Scientist: The target is YfaZ, from Pseudomonadota: MLRKILAISLMSVATLSSADTLDIGLSNTTAQFKYGVASGLAGKSEMYAELMYNDKNSIIGGVGLLVANDEMNVPGLTIGVGGKAVVAIIKETPARNKASAIALGAQVRYELPSERRLAFAGELYLAPKIITYGDADRYQQYGARAEFSISPQVQVYGGYRKTWFVLKNTSTEAVLINGPHLGVQLSF

The starting binder is this nanobody: DVQLVESGGGLVQPGGSLRLSCAASGFTFSDYAMGWFRQAPGKEREFIGAISWDGDWTFYAISEKGRFTISRDNSKNTLYLQMNSLRPEDTAVYYCAKIMRGLNPPPKYPDYWGQGTLVTVSS

Predicted structure:
Amino acid sequence: MLRKILAISLMSVATLSSADTLDIGLSNTTAQFKYGVASGLAGKSEMYAELMYNDKNSIIGGVGLLVANDEMNVPGLTIGVGGKAVVAIIKETPARNKASAIALGAQVRYELPSERRLAFAGELYLAPKIITYGDADRYQQYGARAEFSISPQVQVYGGYRKTWFVLKNTSTEAVLINGPHLGVQLSF
Amino acid sequence: DVQLVESGGGLVQPGGSLRLSCAASGFTFSDYAMGWFRQAPGKEREFIGAISWDGDWTFYAISEKGRFTISRDNSKNTLYLQMNSLRPEDTAVYYCAKIMRGLNPPPKYPDYWGQGTLVTVSS
């Protein structure tokens, strides 16, 4: 009953909110998960939840919103801006650290006009000291990936991501994710 | 101003065929995926299918079962829906939609709609 009520309420806000995505990325040392839904709450937007886990048992989770624009007069180009709230348990140093941040960021995606099954994507998120909380003073994430569409619903990708906090007490970087990864994105 | 104008609707007998057209203007038609939706009286709008920007990939809802064919002609800025073996339950207003690309690959939600064309399937 509650799930049906929530689903009805969300559908009344947007004409179509059923375009869900599930993104799973893996590397030698990390697992990364993202679940996204299209939203009409802030116009043409995407809401998402993410979870990342590494081989040091650090965990970072977050929720975010991106407002997308694909009307840039450049074929294949989409730009998004928005933000996310993240929380982390950081075990990259001898002391167990906890941090949270409100990061602002942008993403781009470019489908190659001559072969639009091939796309390139980039991301950047930043949280300076005034919006980073707990044991950290700063949060940063950037990445890039190349995507290939096997079908309209299935993409595979390879990319690079770096995600880190700067810790308050030592000014040391706690790097949670740094390196290449492979993944799959499913749309349904 | 993005405009999508559907045409070709009308009254048809069960088992008949119709071809709907959607004339597009106000955007670069060949840059975007397009979709067809329908809304029967008293029901929510239902997805029928979509076609990629170049027409190479088509995607249909499972309930459609191969009776409908989506095509496009980018030189005429026109989207088509061929409907065969029509049944009374296909009676609905049929909508053309422009599908935004988004930051994740298709399918994405539509961002512009036409006013619709009525298809009535009745004896």

Where do they meet?

Colleague: Mostly along YfaZ's strands and adjoining loops. The binder's CDR3 loop covers target Leu66, Ala68 and Thr78, near the charged Lys44, Glu46 and Asp70, while CDR1 and CDR2 reach target Arg116. All structures and outcomes here are computed predictions, judged at the interface rather than measured.

Scientist: What happens with Ser30→Thr and Leu103→Val?

Colleague: Ser30 in CDR1 only grazes target Arg116, while Leu103 in CDR3 rests on a target patch including Leu66, Ala68 and Val108. The candidate ranks worse than the start. No reliable pose emerges; valine may be too short for that patch, but neither substitution is tested alone.

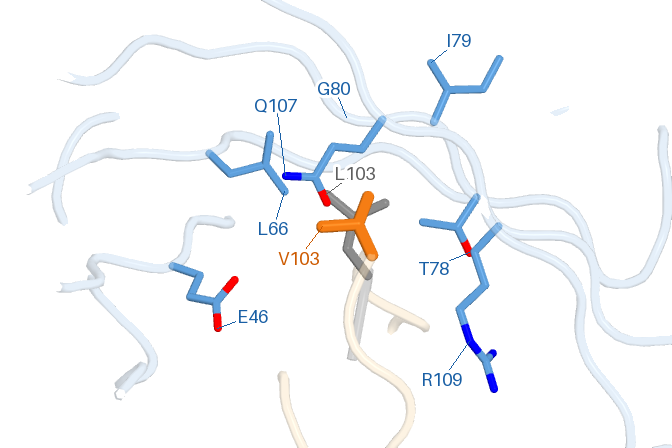
Leu103→Val near target Leu66, Thr78 and Gln107, with the old side chain gray, the new one orange and target residues blue. Here and below, any dashes link polar atoms that lie close in one sampled model; the description keeps to bonds found in a majority of the models.

Scientist: And Met100→Phe?

Colleague: This CDR3 methionine lies against target Lys44, Ala68 and Asp70. The candidate is predicted to bind more tightly and becomes the best design so far. Phenylalanine keeps those neighbors and adds target Asn69, while binder Arg101 gains a hydrogen bond to target Thr78. The rigid ring probably fills the space better and steadies the loop.

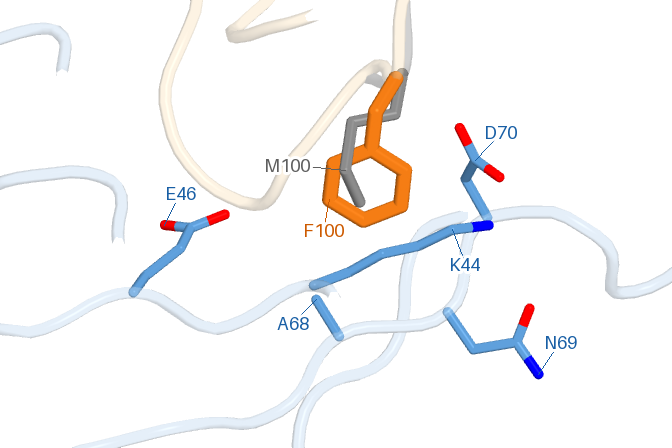
Met100→Phe among target Lys44, Ala68, Asn69 and Asp70.

Scientist: With Phe100 kept, what about Ile99→Met and Gly102→Ala?

Colleague: In CDR3, Ile99 brushes target Asp70, and Gly102's backbone hydrogen-bonds to target Thr78. This ranks far worse. The binder cannot be placed confidently. Perhaps the loop needs glycine's flexibility, though methionine could also be responsible.

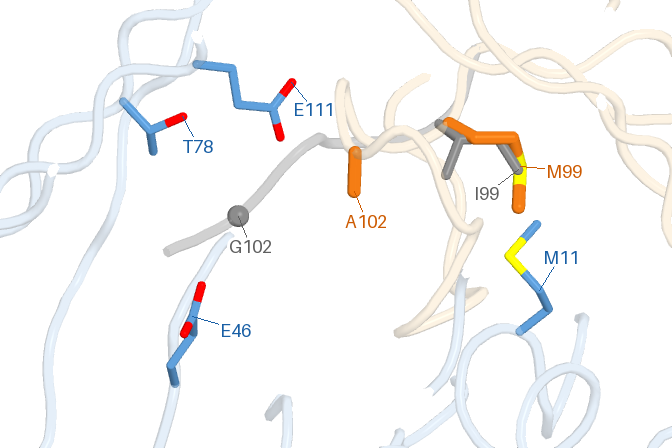
Gly102→Ala and Ile99→Met, laid onto the earlier pose, near target Glu46, Thr78 and Glu111.

Scientist: How does Pro110→Trp fare?

Colleague: This CDR3 proline has no consistent target contact in the best design so far. The candidate is predicted to bind more weakly. Tryptophan finds no partner either, and binder Arg101 loses its bond to target Thr78, suggesting that proline helps shape the loop.

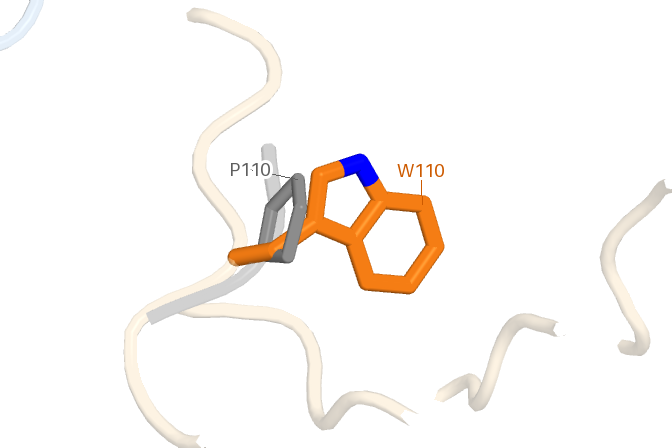
Pro110→Trp, with the old binder laid onto the new pose.

Scientist: What about Pro106→Asn with Tyr109→Met, both in CDR3?

Colleague: Pro106 touches target Pro152 and Ser187. Tyr109 meets target Ala38 and Lys44 and hydrogen-bonds to the Ser45 backbone. The pair ranks better, and both carry forward. Asn106 contacts target Ala19 and Ser187 and bonds to the Asp20 backbone, while Met109 keeps only Ala38. Binder Asn104 also gains a bond to target Lys34. The new polar contacts may outweigh those lost, though the credit cannot be divided.

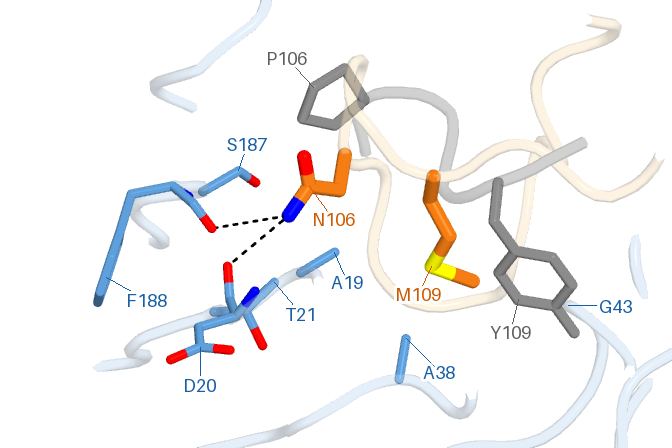
Tyr109→Met and Pro106→Asn beside target Ala19, Asp20, Ala38 and Ser187.

Scientist: And Asp111→Leu?

Colleague: Asp111 in CDR3 sits near the target's similarly charged Asp70 and Glu71. Predicted binding is far weaker. Leucine touches target Lys44, but binder Arg101 loses target Gly76 and Leu77, and binder Tyr32 stops resting on Asp70. Those losses seem to outweigh any relief from repulsion.

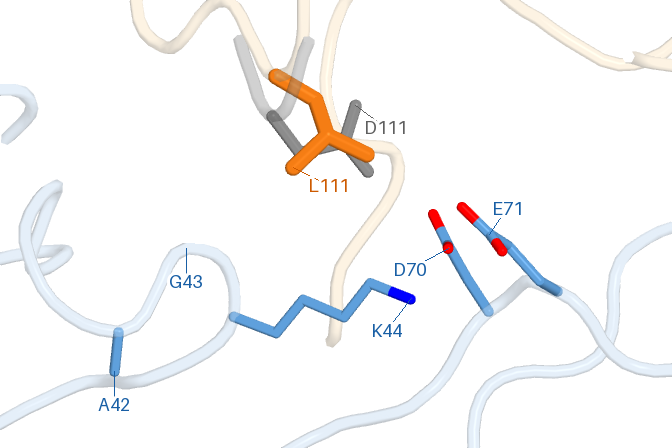
Asp111→Leu near target Lys44, Asp70 and Glu71.

Scientist: What do Asp31→Glu and Asn106→Leu do?

Colleague: Asp31 in CDR1 touches target Pro75 and bonds to the Gly76 backbone; Asn106 bonds to the backbone of target Asp20. The candidate ranks far worse. It has no dependable pose. Leucine's side chain cannot hydrogen-bond, which may contribute.

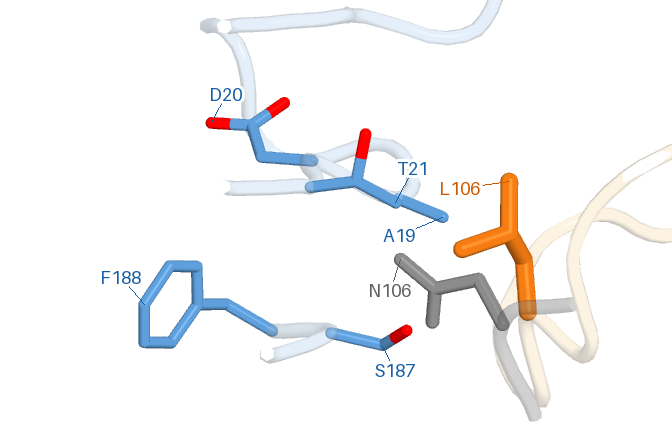
Asn106→Leu near target Ala19, Asp20 and Ser187.

Scientist: And Arg101→Met with Asn106→Tyr?

Colleague: Arg101 in CDR3 hydrogen-bonds to target Asp70, Leu77 and Thr78, while Asn106 holds target Asp20. The pair is predicted to bind far more weakly. The pose shifts, with Met101 scarcely reaching Asp70 and Tyr106 lying against target Pro152, Gln153, Ser187 and Phe188. Losing polar anchors at both positions plausibly lets the loop slide.

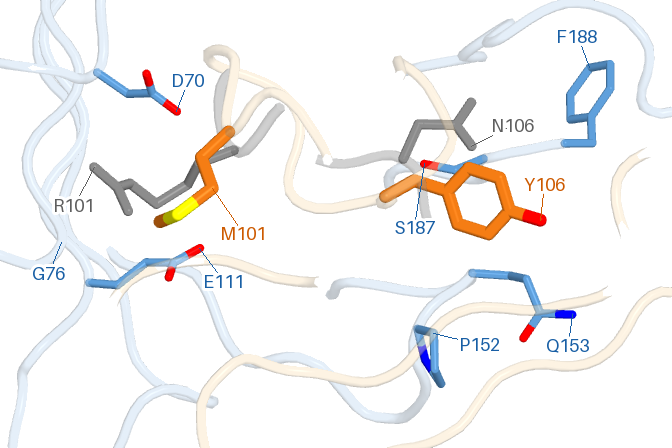
Arg101→Met and Asn106→Tyr with target Asp70, Gly76, Pro152 and Phe188.

Scientist: How about Trp53→Ile and Pro107→Phe?

Colleague: Trp53 in CDR2 leans on target Arg116, and Pro107 in CDR3 skims target Pro152 and Ser187. The ranking is about the same, so neither is kept. Ile53 still meets Arg116 and Phe107 meets Pro152, suggesting some tolerance at both positions.

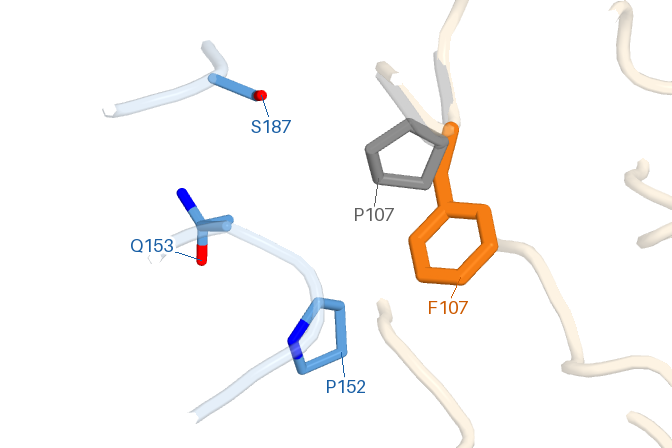
Pro107→Phe beside target Pro152, Gln153 and Ser187.

Scientist: And Phe100→Thr with Met109→Leu?

Colleague: Phe100 covers target Lys44, Ala68 and Asp70; Met109 touches target Ala38. This ranks far worse. Leu109 adds target Ala19 and Gly43, but Thr100 makes little contact, and binder Arg101 loses hydrogen bonds to target Asp70, Leu77 and Thr78. Bulk at position 100 probably supports its neighbor.

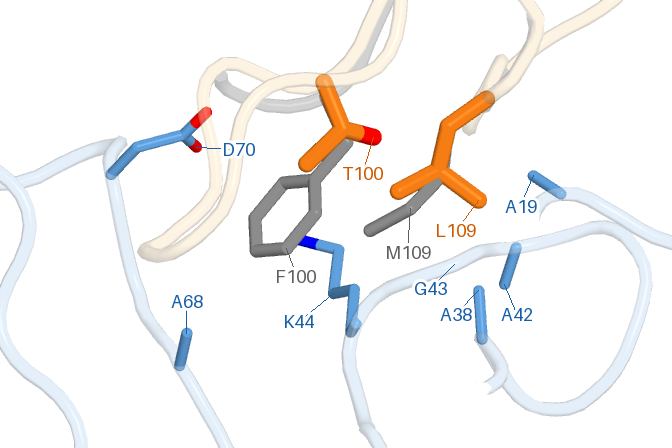
Met109→Leu and Phe100→Thr near target Ala38, Lys44, Ala68 and Asp70.

Scientist: What about Asn104→Arg and Pro105→Tyr in CDR3?

Colleague: Asn104 hydrogen-bonds to target Lys34, Glu46 and Gln185, and Pro105 rests on target Arg109. The candidate is predicted to bind more weakly. Arg104 forms a salt bridge with Glu46, and Tyr105 reaches target Pro152 and Gln155. These may not repay the lost hydrogen bonds and proline's rigidity.

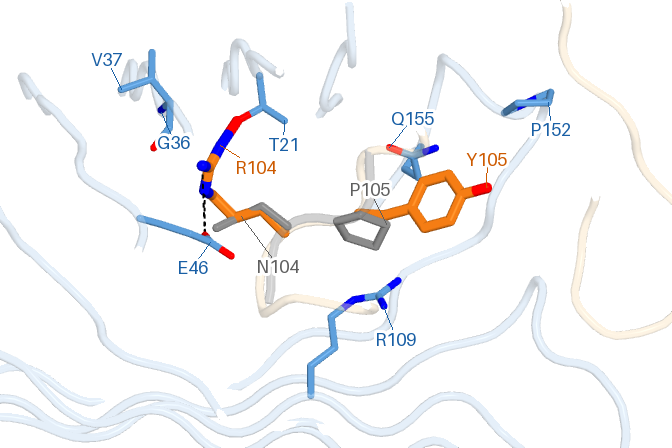
Asn104→Arg and Pro105→Tyr with target Glu46, Arg109, Pro152 and Gln155.

Scientist: And Asp31→Asn alone?

Colleague: Asp31 contacts target Pro75 and Gly76. Predicted binding is essentially unchanged, and aspartate stays. Asparagine instead bonds through its backbone to target Arg116, so the negative charge appears dispensable.

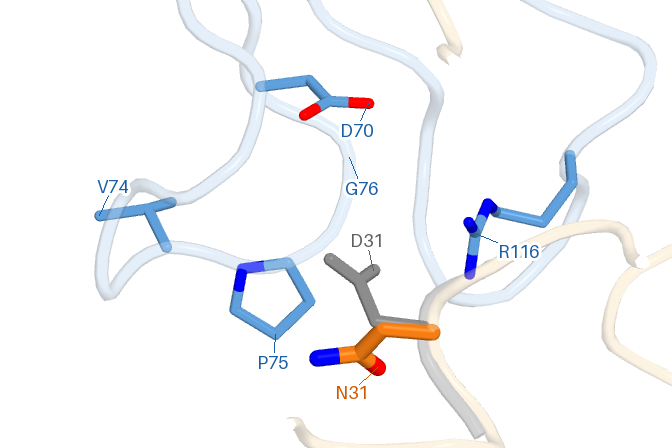
Asp31→Asn near target Pro75, Gly76 and Arg116.

Scientist: What does Gly102→Glu do?

Colleague: Gly102 now only brushes target Asp70, Thr78 and Arg109. The candidate ranks far worse. No trustworthy pose results, but this lone substitution suggests that the loop has little room here for a larger, charged residue.

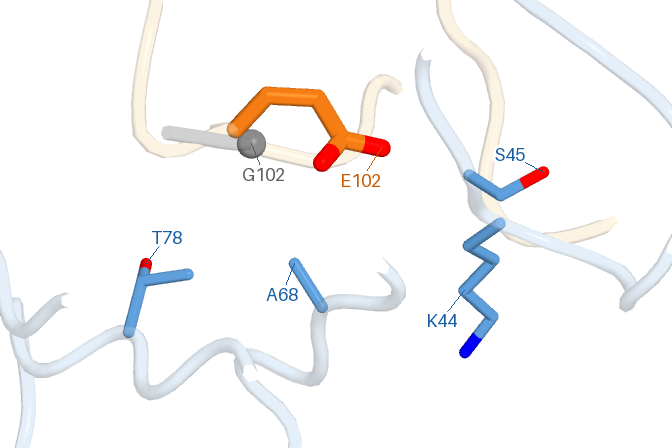
Gly102→Glu with target Lys44, Ala68 and Thr78.

Scientist: And Arg101→Tyr with Leu103→Trp?

Colleague: Arg101 bonds to target Asp70, Leu77 and Thr78, and Leu103 occupies the patch around target Leu66. The pair is predicted to bind far more weakly. Its placement is uncertain. Tyrosine may not reproduce arginine's bonds, and tryptophan may overfill the patch.

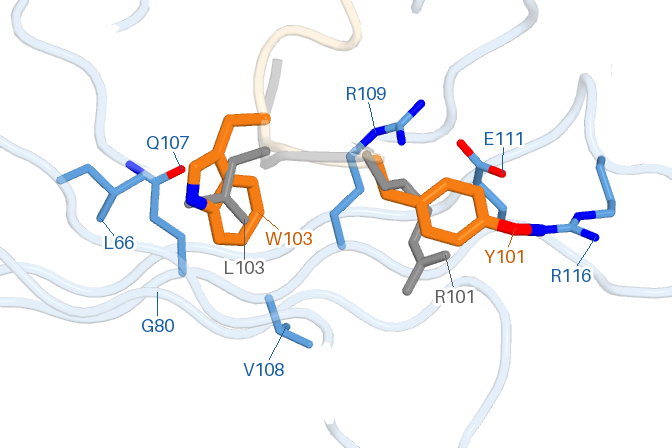
Leu103→Trp and Arg101→Tyr near target Leu66, Gln107 and Glu111.

Scientist: How do Phe59→Gln and Gly102→Tyr fare?

Colleague: Phe59 in CDR2 lies on target Pro152 and Gln153, while Gly102 sits lightly by target Thr78. They rank far worse. Gln59 hydrogen-bonds to Gln153 and Tyr102 to the target's Ser45 backbone, but binder Arg101 loses target Glu111 and binder Asn104 loses target Lys34. Replacing glycine is again a plausible cause.

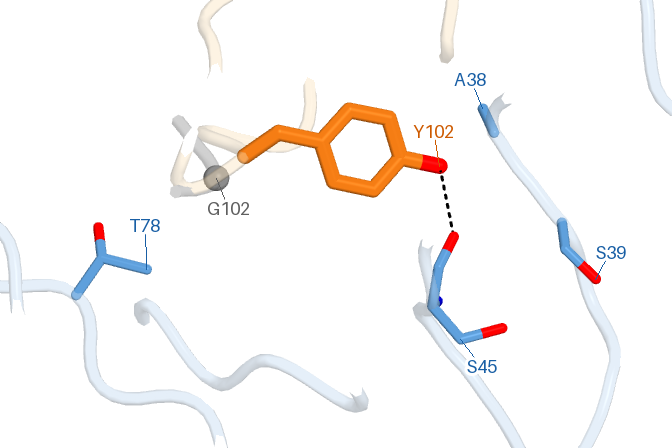
Gly102→Tyr near target Ala38, Ser45 and Thr78.

Scientist: What about Asn106→Gly and Asp111→Glu?

Colleague: Asn106 contacts target Ala19, Asp20 and Ser187; Asp111 lies near target Asp70 and Glu71. Predicted binding is far weaker. Glu111 gains a salt bridge with target Lys44 but remains near both acids, and Gly106 only grazes Ser187. Losing asparagine's hold may loosen the loop.

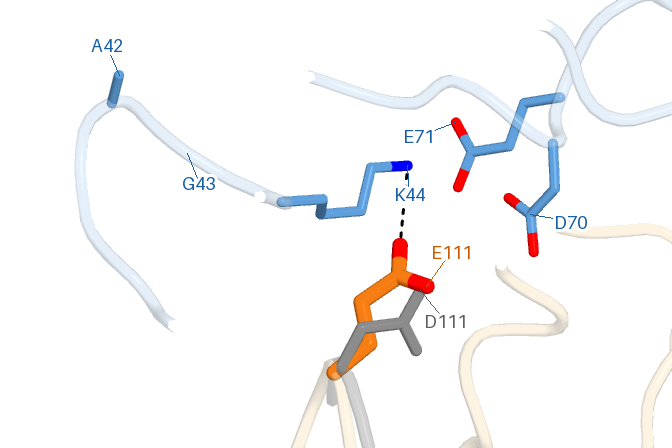
Asp111→Glu beside target Lys44, Asp70 and Glu71.

Scientist: And Asp31→Val with Asp54→Gln?

Colleague: Asp31 bonds to the target's Gly76 backbone, while Asp54 in CDR2 has no stable target partner. This ranks worse. Val31 touches target Pro75 and Arg116 without that bond, and Gln54 hardly reaches Arg116. Binder Arg101 loses its bonds to target Leu77 and Thr78, which may explain the drop.

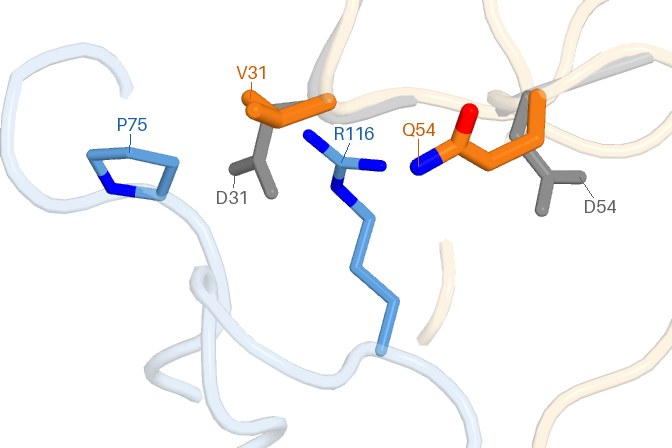
Asp31→Val and Asp54→Gln near target Pro75 and Arg116, with the old binder laid onto the new pose.

Scientist: What about Tyr32→His and Asn104→Phe?

Colleague: Tyr32 in CDR1 touches target Asp70 and bonds to its backbone; Asn104 bonds to target Lys34, Glu46 and Gln185. The candidate is predicted to bind more tightly, and both substitutions are kept. His32 hydrogen-bonds to target Asp70 and Glu71, and binder Thr28 also engages Glu71. Phe104 spreads across target Thr21, Lys34, Gly36, Tyr48 and Leu66, with its backbone bonded to Glu46. Histidine probably suits the acidic loop and phenylalanine the broad strand surface, though either could dominate.

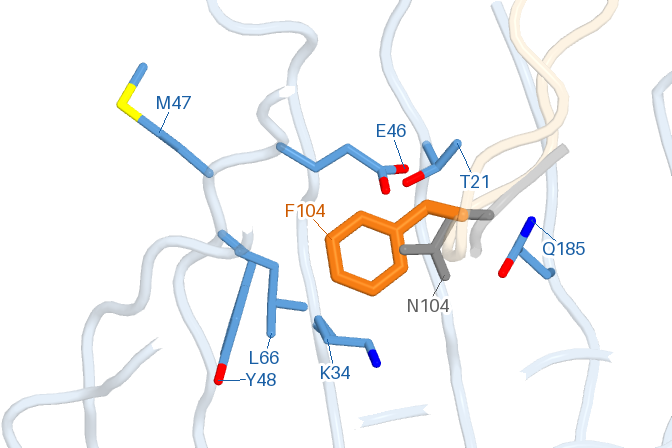
Asn104→Phe among target Thr21, Lys34, Glu46, Tyr48 and Leu66.

Scientist: Which design is best overall?

Colleague: The one combining Tyr32→His, Met100→Phe, Asn104→Phe, Pro106→Asn and Tyr109→Met. It ranks far better than the start, with a confidently predicted interface: DVQLVESGGGLVQPGGSLRLSCAASGFTFSDHAMGWFRQAPGKEREFIGAISWDGDWTFYAISEKGRFTISRDNSKNTLYLQMNSLRPEDTAVYYCAKIFRGLFPNPKMPDYWGQGTLVTVSS

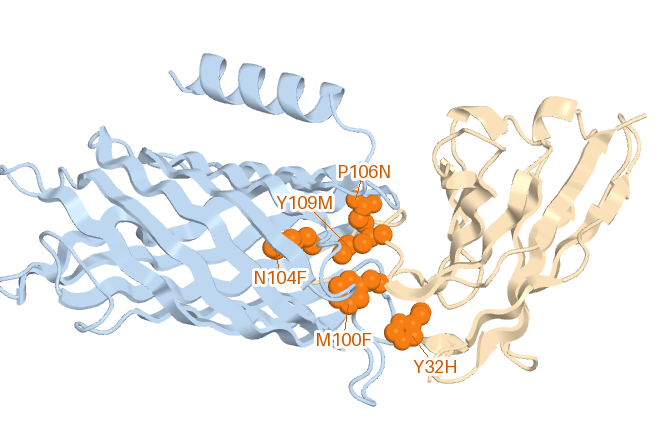
The final complex, with the target pale blue, the binder pale orange and side chains that differ from the start as orange spheres.

Scientist: So what does this target want from a binder?

Colleague: The predictions favor a CDR3 that lays hydrophobic side chains across the strands: aromatic rings at binder positions 100 and 104, and leucine at 103. Around these they favor hydrogen bonding, from Arg101 to target Asp70, Leu77 and Thr78, from Asn106 to the target's Asp20 backbone, and from CDR1's His32 to target Asp70 and Glu71. Several of these preferences rest on paired substitutions.

They disfavor replacing binder Gly102, shrinking position 100 or disturbing Arg101's bonds. They also favor keeping binder Pro110 and Asp111, since residues with little direct contact may still hold the loop in shape.